The target was leucine-rich repeat-containing protein 20, from jawed vertebrates.

Target sequence: MLKKMGEAVARVARKVNETVESGSDTLDLAECKLVSFPIGIYKVLRNVSGQIHLITLANNELKSLTSKFMTTFSQLRELHLEGNFLHRLPSEVSALQHLKAIDLSRNQFQDFPEQLTALPALETINLEENEIVDVPVEKLAAMPALRSINLRFNPLNAEVRVIAPPLIKFDMLMSPEGARAPLP

Starting binder sequence: MKLLREEKYREYTIKVFKDEEGDFYVVAMFNRKPGEPPLQMPPFLFPGELTEEDYKDIFEEAKEIIRQIVD

Modelled complex:
Amino acid sequence: MLKKMGEAVARVARKVNETVESGSDTLDLAECKLVSFPIGIYKVLRNVSGQIHLITLANNELKSLTSKFMTTFSQLRELHLEGNFLHRLPSEVSALQHLKAIDLSRNQFQDFPEQLTALPALETINLEENEIVDVPVEKLAAMPALRSINLRFNPLNAEVRVIAPPLIKFDMLMSPEGARAPLP
Amino acid sequence: MKLLREEKYREYTIKVFKDEEGDFYVVAMFNRKPGEPPLQMPPFLFPGELTEEDYKDIFEEAKEIIRQIVD
């Protein structure tokens, strides 16, 4: 157990150090078995966090992200969170004023994360394979930069399916009623 | 592992440990009800010793995680 834990810590630390040493604007922590964002990273990255524009935490075991994550990486342009156990975002997601793309597919959202509708630069939202029943169609339609939202394989209610077509002028992907996600 | 600091918060006791063999830290949240498994944050490396400001940040992060679970 402890030797395995030490190896996992070292792997994450190497990935973080590679970002710092290379000057990369990408932090790649995909497939690191993370149950939360490692708090030690904030201090290691404090001098470079403002230059990080893409973070992937894809395919981890995240149940939440905290306000500190959002405020620390406020210059993000892309955030990849697919394949986790997320069911909500903190209200501080509003700090991501430059965010252009977010992937939240294969999570556990039952309610649409409405905080995203306030993001002025957001162009792409992926919420494929969640548990979302309803979406705020009028708020989505009003988003100034939104060009694509993927809601395939969500149990969207009939009202959404009726209301959205006349209001949404960008790509809104939905599955046929009752469709199931492909098996992995 | 060496216990460095602890604080009670709601039904949990938050403890910060340092691994004596490695240079990493572990934060665990123990439910005071018997039989409940602990919650753990990912272990982390940290340059130098933890300062009082570092402990404040650590405990606030752990408390936020606890608050998000209670919902």
């Amino acid at each position: 157990m402890l030797k395995k834990m030490g190896e996992a810590v070292a792997r994450v630390a190497r990935k973080v150090n590679e970002t710092v040493e290379s000057g990369s604007d990408t932090l790649d922590l995909a497939e690191c078995k993370l149950v939360s964002f490692p708090i030690g990273i904030y201090k290691v990255l404090r001098n470079v966090s403002g230059q990080i524009h893409l973070i992937t935490l894809a395919n981890n075991e995240l149940k939440s992200l905290t306000s500190k994550f959002m405020t620390t990486f406020s210059q993000l342009r892309e955030l990849h969170l697919e394949g986790n156990f997320l069911h909500r975002l903190p209200s501080e997601v509003s700090a991501l004023q430059h965010l252009k793309a977010i992937d939240l597919s294969r999570n556990q959202f039952q309610d649409f994360p409405e905080q995203l509708t306030a993001l002025p630069a957001l162009e792409t939202i992926n919420l494929e394979e969640n548990e979302i029943v309803d979406v705020p169609v009028e708020k989505l339609a009003a988003m100034p930069a939104l060009r694509s939202i993927n809601l395939r394989f969500n149990p969207l209610n009939a009202e959404v399916r009726v209301i959205a077509p006349p209001l949404i002028k960008f790509d809104m992907l939905m599955s046929p009623e009752g469709a199931r996600a492909p098996l992995p | 592992m060496k216990l460095l600091r602890e604080e009670k918060y709601r039904e949990y006791t938050i403890k910060v440990f340092k691994d004596e063999e490695g240079d990493f830290y572990v934060v665990a949240m123990f439910n005071r009800k018997p039989g409940e498994p602990p919650l753990q944050m990912p272990p982390f490396l940290f340059p130098g010793e933890l300062t009082e400001e570092d402990y404040k940040d650590i405990f606030e992060e752990a408390k936020e995680i606890i608050r998000q679970i209670v919902d």

All structures and binding changes here were computed by a model, and none was measured.

The first candidate was D54E/E64R, and the binder's predicted hold on the target loosened. In the binder's helix, D54 had formed a salt bridge with the target's K43, while E64 had packed against T66 and hydrogen-bonded to S67. The variant could not be placed reliably. Either lengthening one acid or reversing the other's charge could have been responsible.

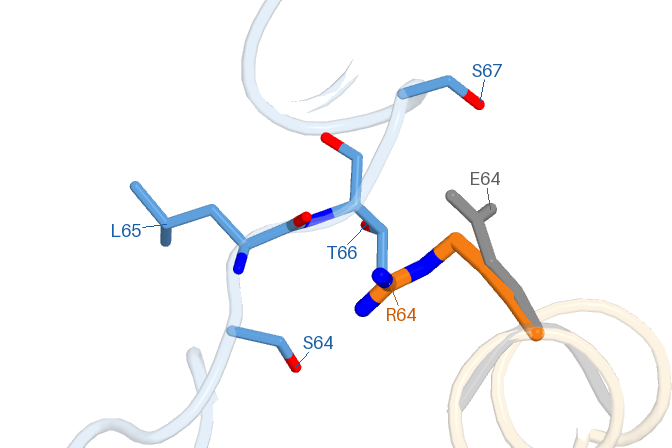
E64R laid onto the earlier pose near target residues S64 to S67, with the old side chain gray, the new one orange and the target's residues blue. Here and below, any dashes link polar atoms that lie close in one sampled model; the text goes by what most predictions agree on, which may be fewer bonds.

The L45P/F46M variant was predicted to bind more strongly than the starting design. Both loop positions kept their target partners, V9 for residue 45 and K43 for residue 46. Elsewhere, the binder's Q68 traded a hydrogen bond to S64 for a backbone one to H87, its I69 settled against K63, and its M41 left I39. Proline may have stiffened the loop, though neither swap was tested alone. This became the reference.

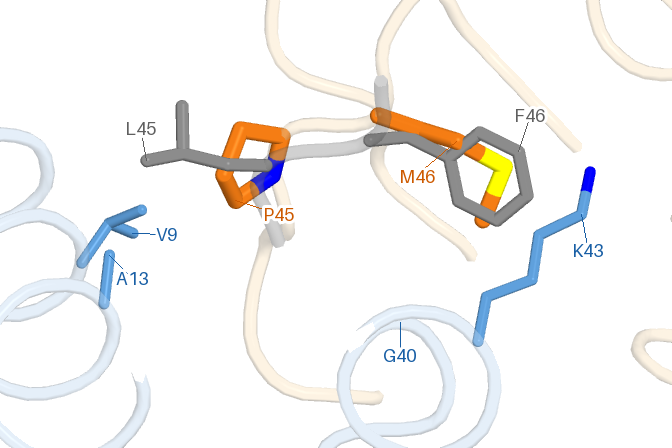
L45P/F46M with target residues V9, A13, G40 and K43.

Q68E appeared to impair modelled binding. Late in the binder's helix, the glutamate gained a salt bridge with the target's R88 but lost the glutamine's hydrogen bonds to L65 and H87. An amide can donate a hydrogen bond to a backbone carbonyl and a carboxylate cannot, which may explain why the new charge pair did not pay off.

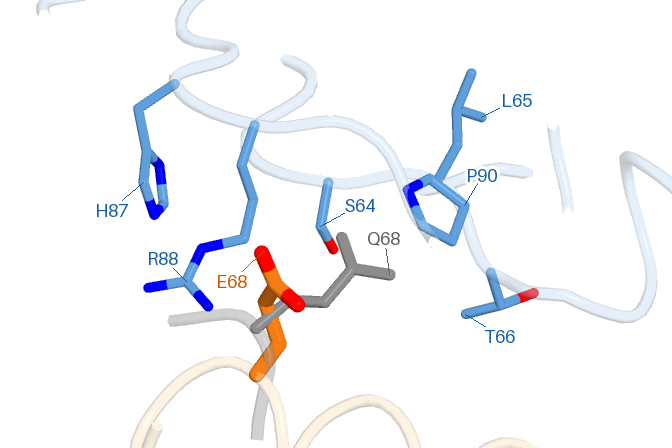
Q68E with target residues S64, L65, H87 and R88.

With M46D/D54N, the predicted hold loosened sharply, and no dependable pose emerged. The binder's M46 had lain against the target's K43 while D54 paired with its charge. Moving the acid from helix to loop gave up both the nonpolar cover and the original salt bridge, and either loss could have mattered.

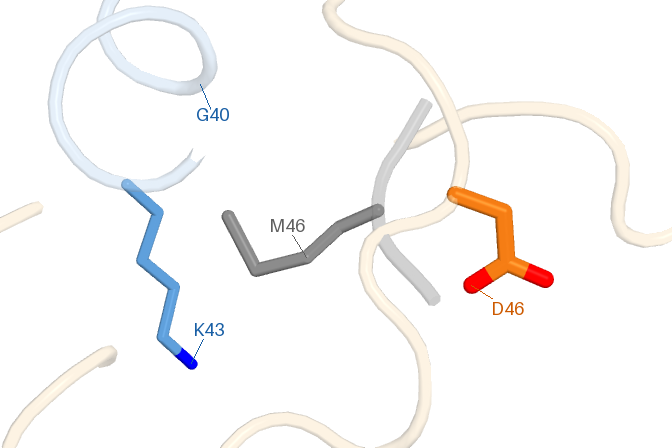
M46D laid onto the earlier pose beside target residues G40 and K43.

V27I/F44L was expected to bind far less strongly than the reference, and its position on the target was uncertain. The binder's F44 had rested on the target's helical I39 and G40, where glycine's lack of a side chain leaves room for a flat ring. Leucine may have covered that patch poorly, although V27I, in a strand with no steady target contact, could also have disturbed the fold.

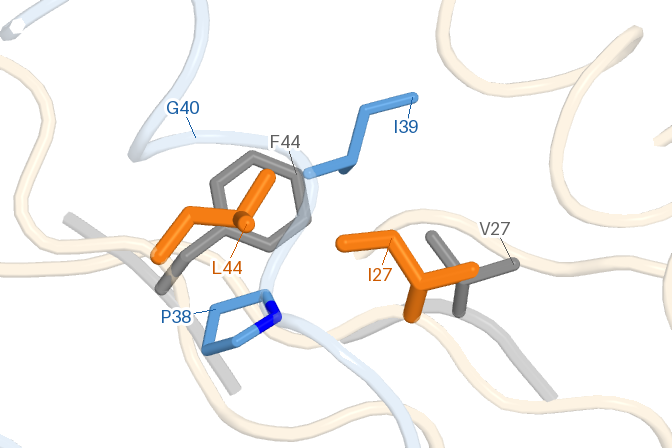
V27I/F44L with target residues P38, I39 and G40.

D57K greatly impaired predicted binding, leaving no convincing pose. From the binder's helix, D57 had only grazed the target's I39 and K68. A lysine there would face another lysine, so repulsion is a plausible cause, even at so light a contact.

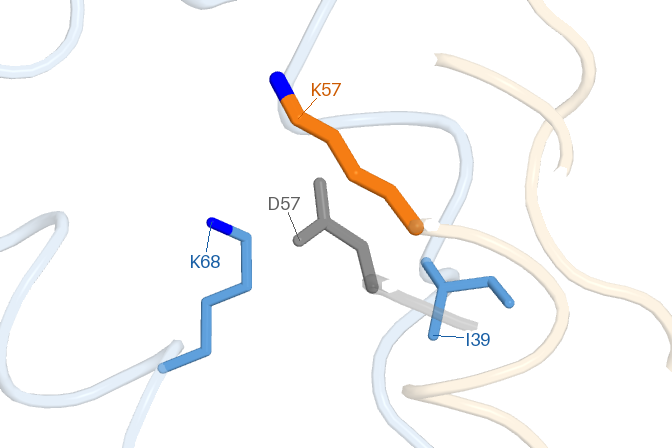
D57K with target residues I39 and K68.

With Q40E, the modelled hold weakened. This binder loop residue had brushed the target's V35 and S36, and as glutamate it brushed only V35. The binder's P42 also slipped off V35, and its I69 off K63. A charge with no partner may have been unwelcome, but such faint contacts explain little.

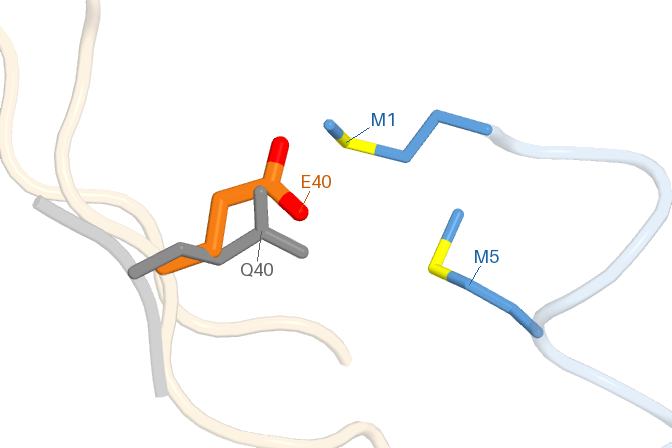
Q40E with target residues M1 and M5.

The F44Y variant seemed, in the prediction, to bind less strongly than the reference. Its ring stayed on the target's G40 but moved from I39 to P38. The binder's M41 and M46 picked up nearby packing, while its helix end lost the contacts with H87 and K63. The added hydroxyl perhaps made the ring a poorer fit for this nonpolar patch.

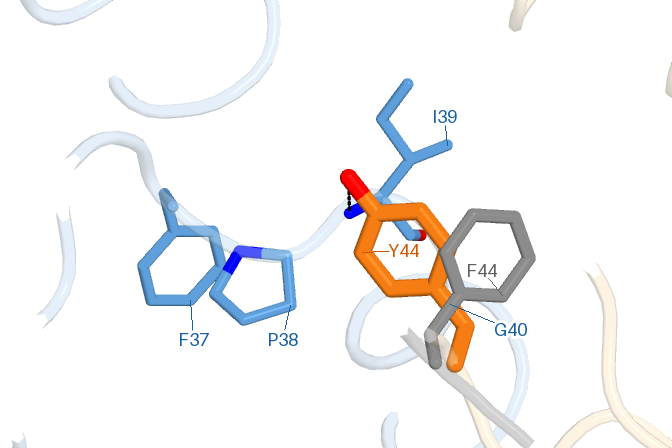
F44Y with target residues F37 to G40.

E64P/D71N appeared to damage computed binding severely, and the model could not settle on a complex. Proline removed the binder side chain that had hydrogen-bonded to the target's S67, and it also tends to break helices. That makes it the likelier culprit, since the binder's terminal D71 had hardly reached R88, but the swaps were not separated.

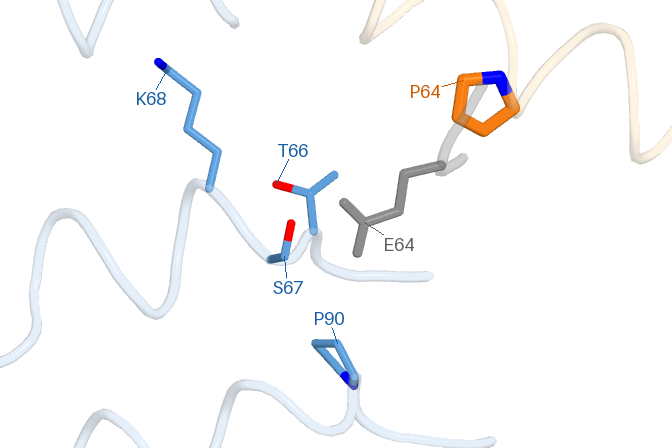
E64P with target residues T66, S67, K68 and P90.

With F24Y, the predicted hold was essentially unchanged. Either ring in this binder loop lay against the target's V9, suggesting that there was room for a hydroxyl but nothing to gain from it. The reference kept its phenylalanine.

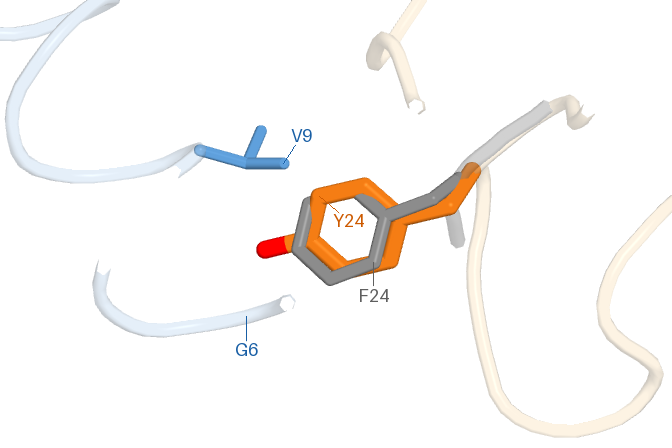
F24Y with target residues G6 and V9.

D19S/I65V was predicted to bind much less strongly than the reference and had no trustworthy pose. The binder's loop residue D19 had only skimmed the target's L2, and its helix residue I65 had lightly met S36, S64 and T66. These contacts do not account for so large a drop.

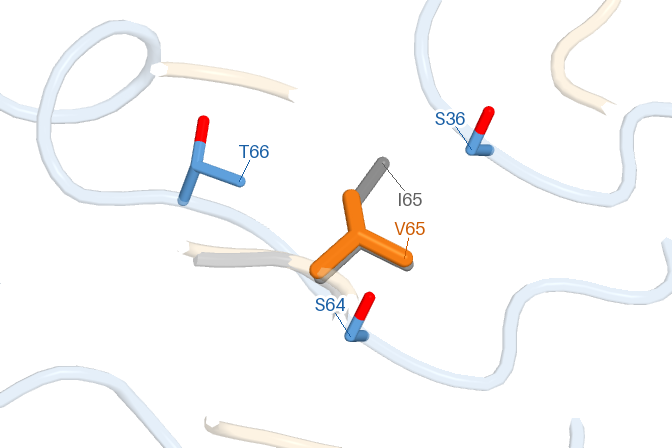
I65V with target residues S36, S64 and T66.

I65M also appeared to impair modelled binding, though less severely. Methionine packed more firmly on the target's S36, and the binder's M41 regained I39. However, the binder's Q68 swapped its bond to H87 for one to S64, and I69 left K63. Isoleucine's particular shape may have helped seat the end of the helix.

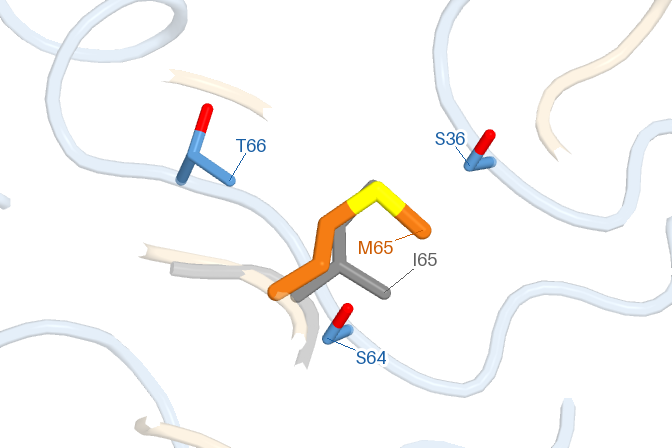
I65M with target residues S36, S64 and T66.

With E61L/Q68F, the computed hold fell away steeply, and the binder had no reliable placement. Its E61 had packed on the target's I39 and T66 and hydrogen-bonded to the latter, while Q68 had bonded to the backbone of L65. Neither nonpolar replacement could make those side-chain bonds, a likely cost that cannot be divided between them.

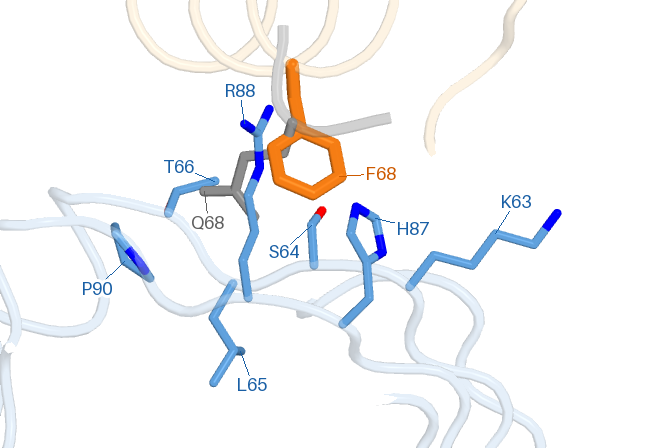
Q68F with target residues K63 to T66, H87 and R88.

The E61D variant was expected to bind less strongly than the reference. Aspartate kept the packing and the hydrogen bond to the target's T66, but the binder's F44 shifted from I39 toward V12, A13 and P38, and its I69 lost K63. Keeping that bond with a shorter side chain may have pulled the binder out of its best position.

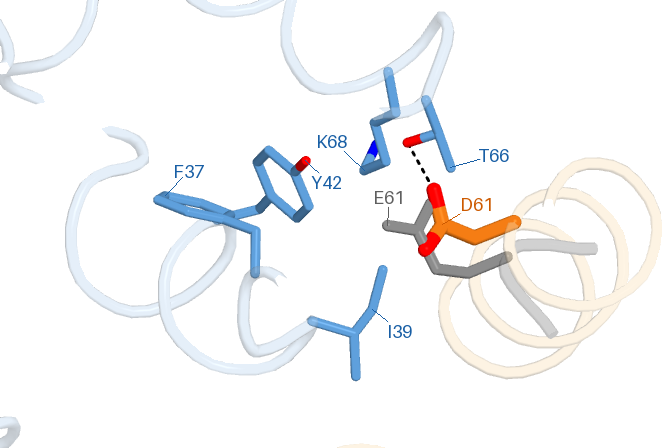
E61D with target residues I39, Y42, T66 and K68.

P42H appeared to improve predicted binding greatly. In the binder's loop, proline had simply packed along the target's L34, V35, S36 and P38. Histidine kept most of that packing, hydrogen-bonded to the backbone of V35, and bonded to S36 through its own backbone. The binder's M41 also returned to I39. Proline has neither a polar side chain nor a backbone NH, so histidine probably satisfied groups on this target loop that proline could only cover. This became the reference.

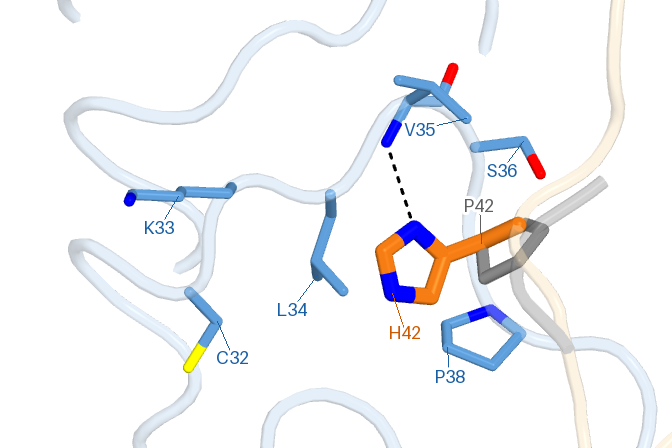
P42H with target residues L34, V35, S36 and P38.

With R67Y/I69V, the modelled hold stayed about the same. Near the end of the binder's helix, tyrosine made only the glancing contact with the target's R88 that arginine had, and valine still packed on K63. Both positions seemed tolerant, and the swaps were not kept.

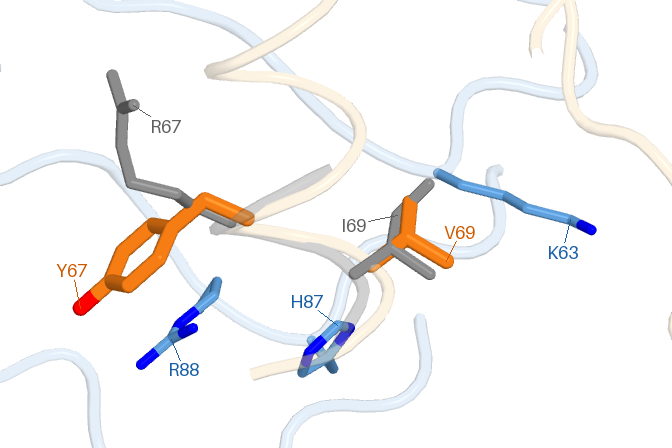
R67Y/I69V with target residues K63, H87 and R88.

E61K/Q68F was predicted to bind far less strongly than the reference, with no credible pose. Phenylalanine again removed the binder amide that bonded to the target's L65, and lysine replaced the acid that bonded to T66, on a stretch that also carries the target's K68. Lost hydrogen bonds, repulsion or the ring's bulk could each have contributed.

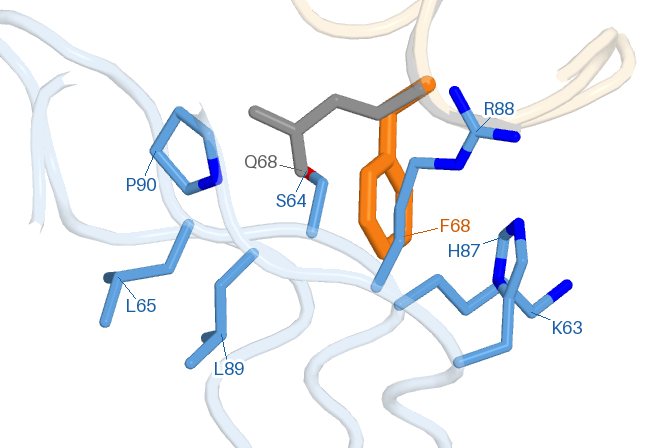
Q68F laid onto the earlier pose near target residues K63 to L65 and H87 to P90.

Y25F/H42P appeared to cut modelled binding drastically. Binder position 25, in a strand, had no steady target contact before or after. Proline at 42 still packed along the target's loop, but the hydrogen bonds to V35 and S36 vanished, and the binder's F44 drifted off I39. Since P42H alone had brought a large predicted gain, undoing it probably explains most of the loss.

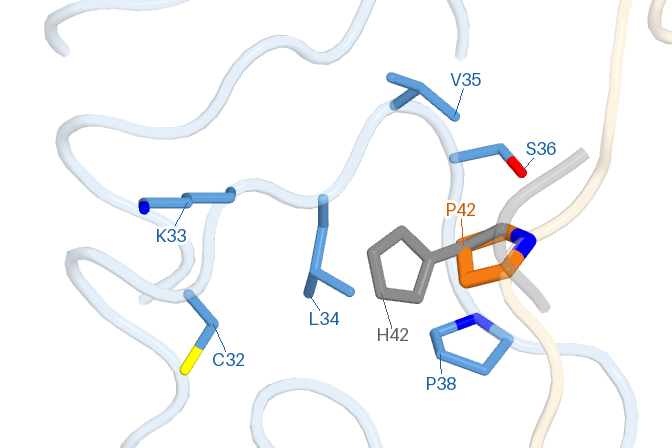
H42P with target residues L34, V35, S36 and P38.

The best design overall carried P42H/L45P/F46M. It was predicted to bind far better than the start, with a confidently modelled interface.

Final binder sequence: MKLLREEKYREYTIKVFKDEEGDFYVVAMFNRKPGEPPLQMHPFPMPGELTEEDYKDIFEEAKEIIRQIVD

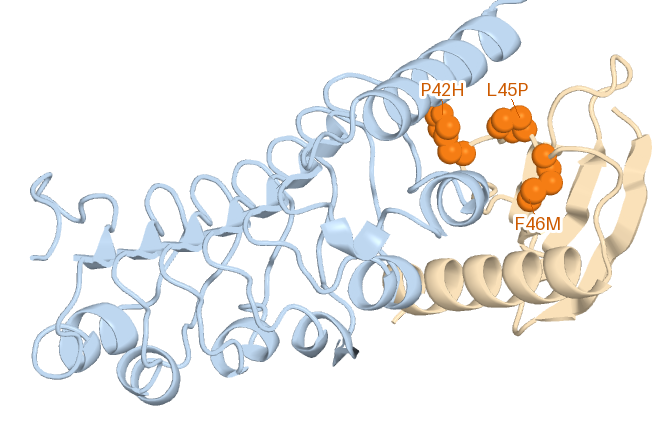
The final complex, with the target pale blue, the binder pale orange and the side chains that differ from the start as orange spheres.

For this target, the predictions favor a binder loop that combines nonpolar packing with well-placed hydrogen bonds. The clearest preference is for histidine over proline at binder position 42, bonding to the target's V35 and S36. Around it, M41 and F44 cover the target's I39, with the plain phenyl ring also lying over G40. The binder's F24, P43 and P45 cover the helix bearing M5 and V9, and its M46 rests on K43. Proline at 45 and methionine at 46 are supported only as a pair.

Along the binder's helix, the predictions favor keeping the polar partners: D54 for the target's K43, a full-length glutamate at 61 for T66, E64 for S67, and a neutral glutamine at 68 for the backbone of L65. The evidence for D54 and E64 comes only from paired swaps. Isoleucines at binder positions 58 and 65 complete the face, and isoleucine or valine at 69 can meet the target's K63.

The changes to avoid, by these predictions, are lysine at binder position 57, glutamate at 40 or 68, tyrosine at 44, aspartate at 61, methionine at 65 and probably proline within the helix. A new salt bridge or extra packing did not raise predicted binding when established contacts slipped elsewhere.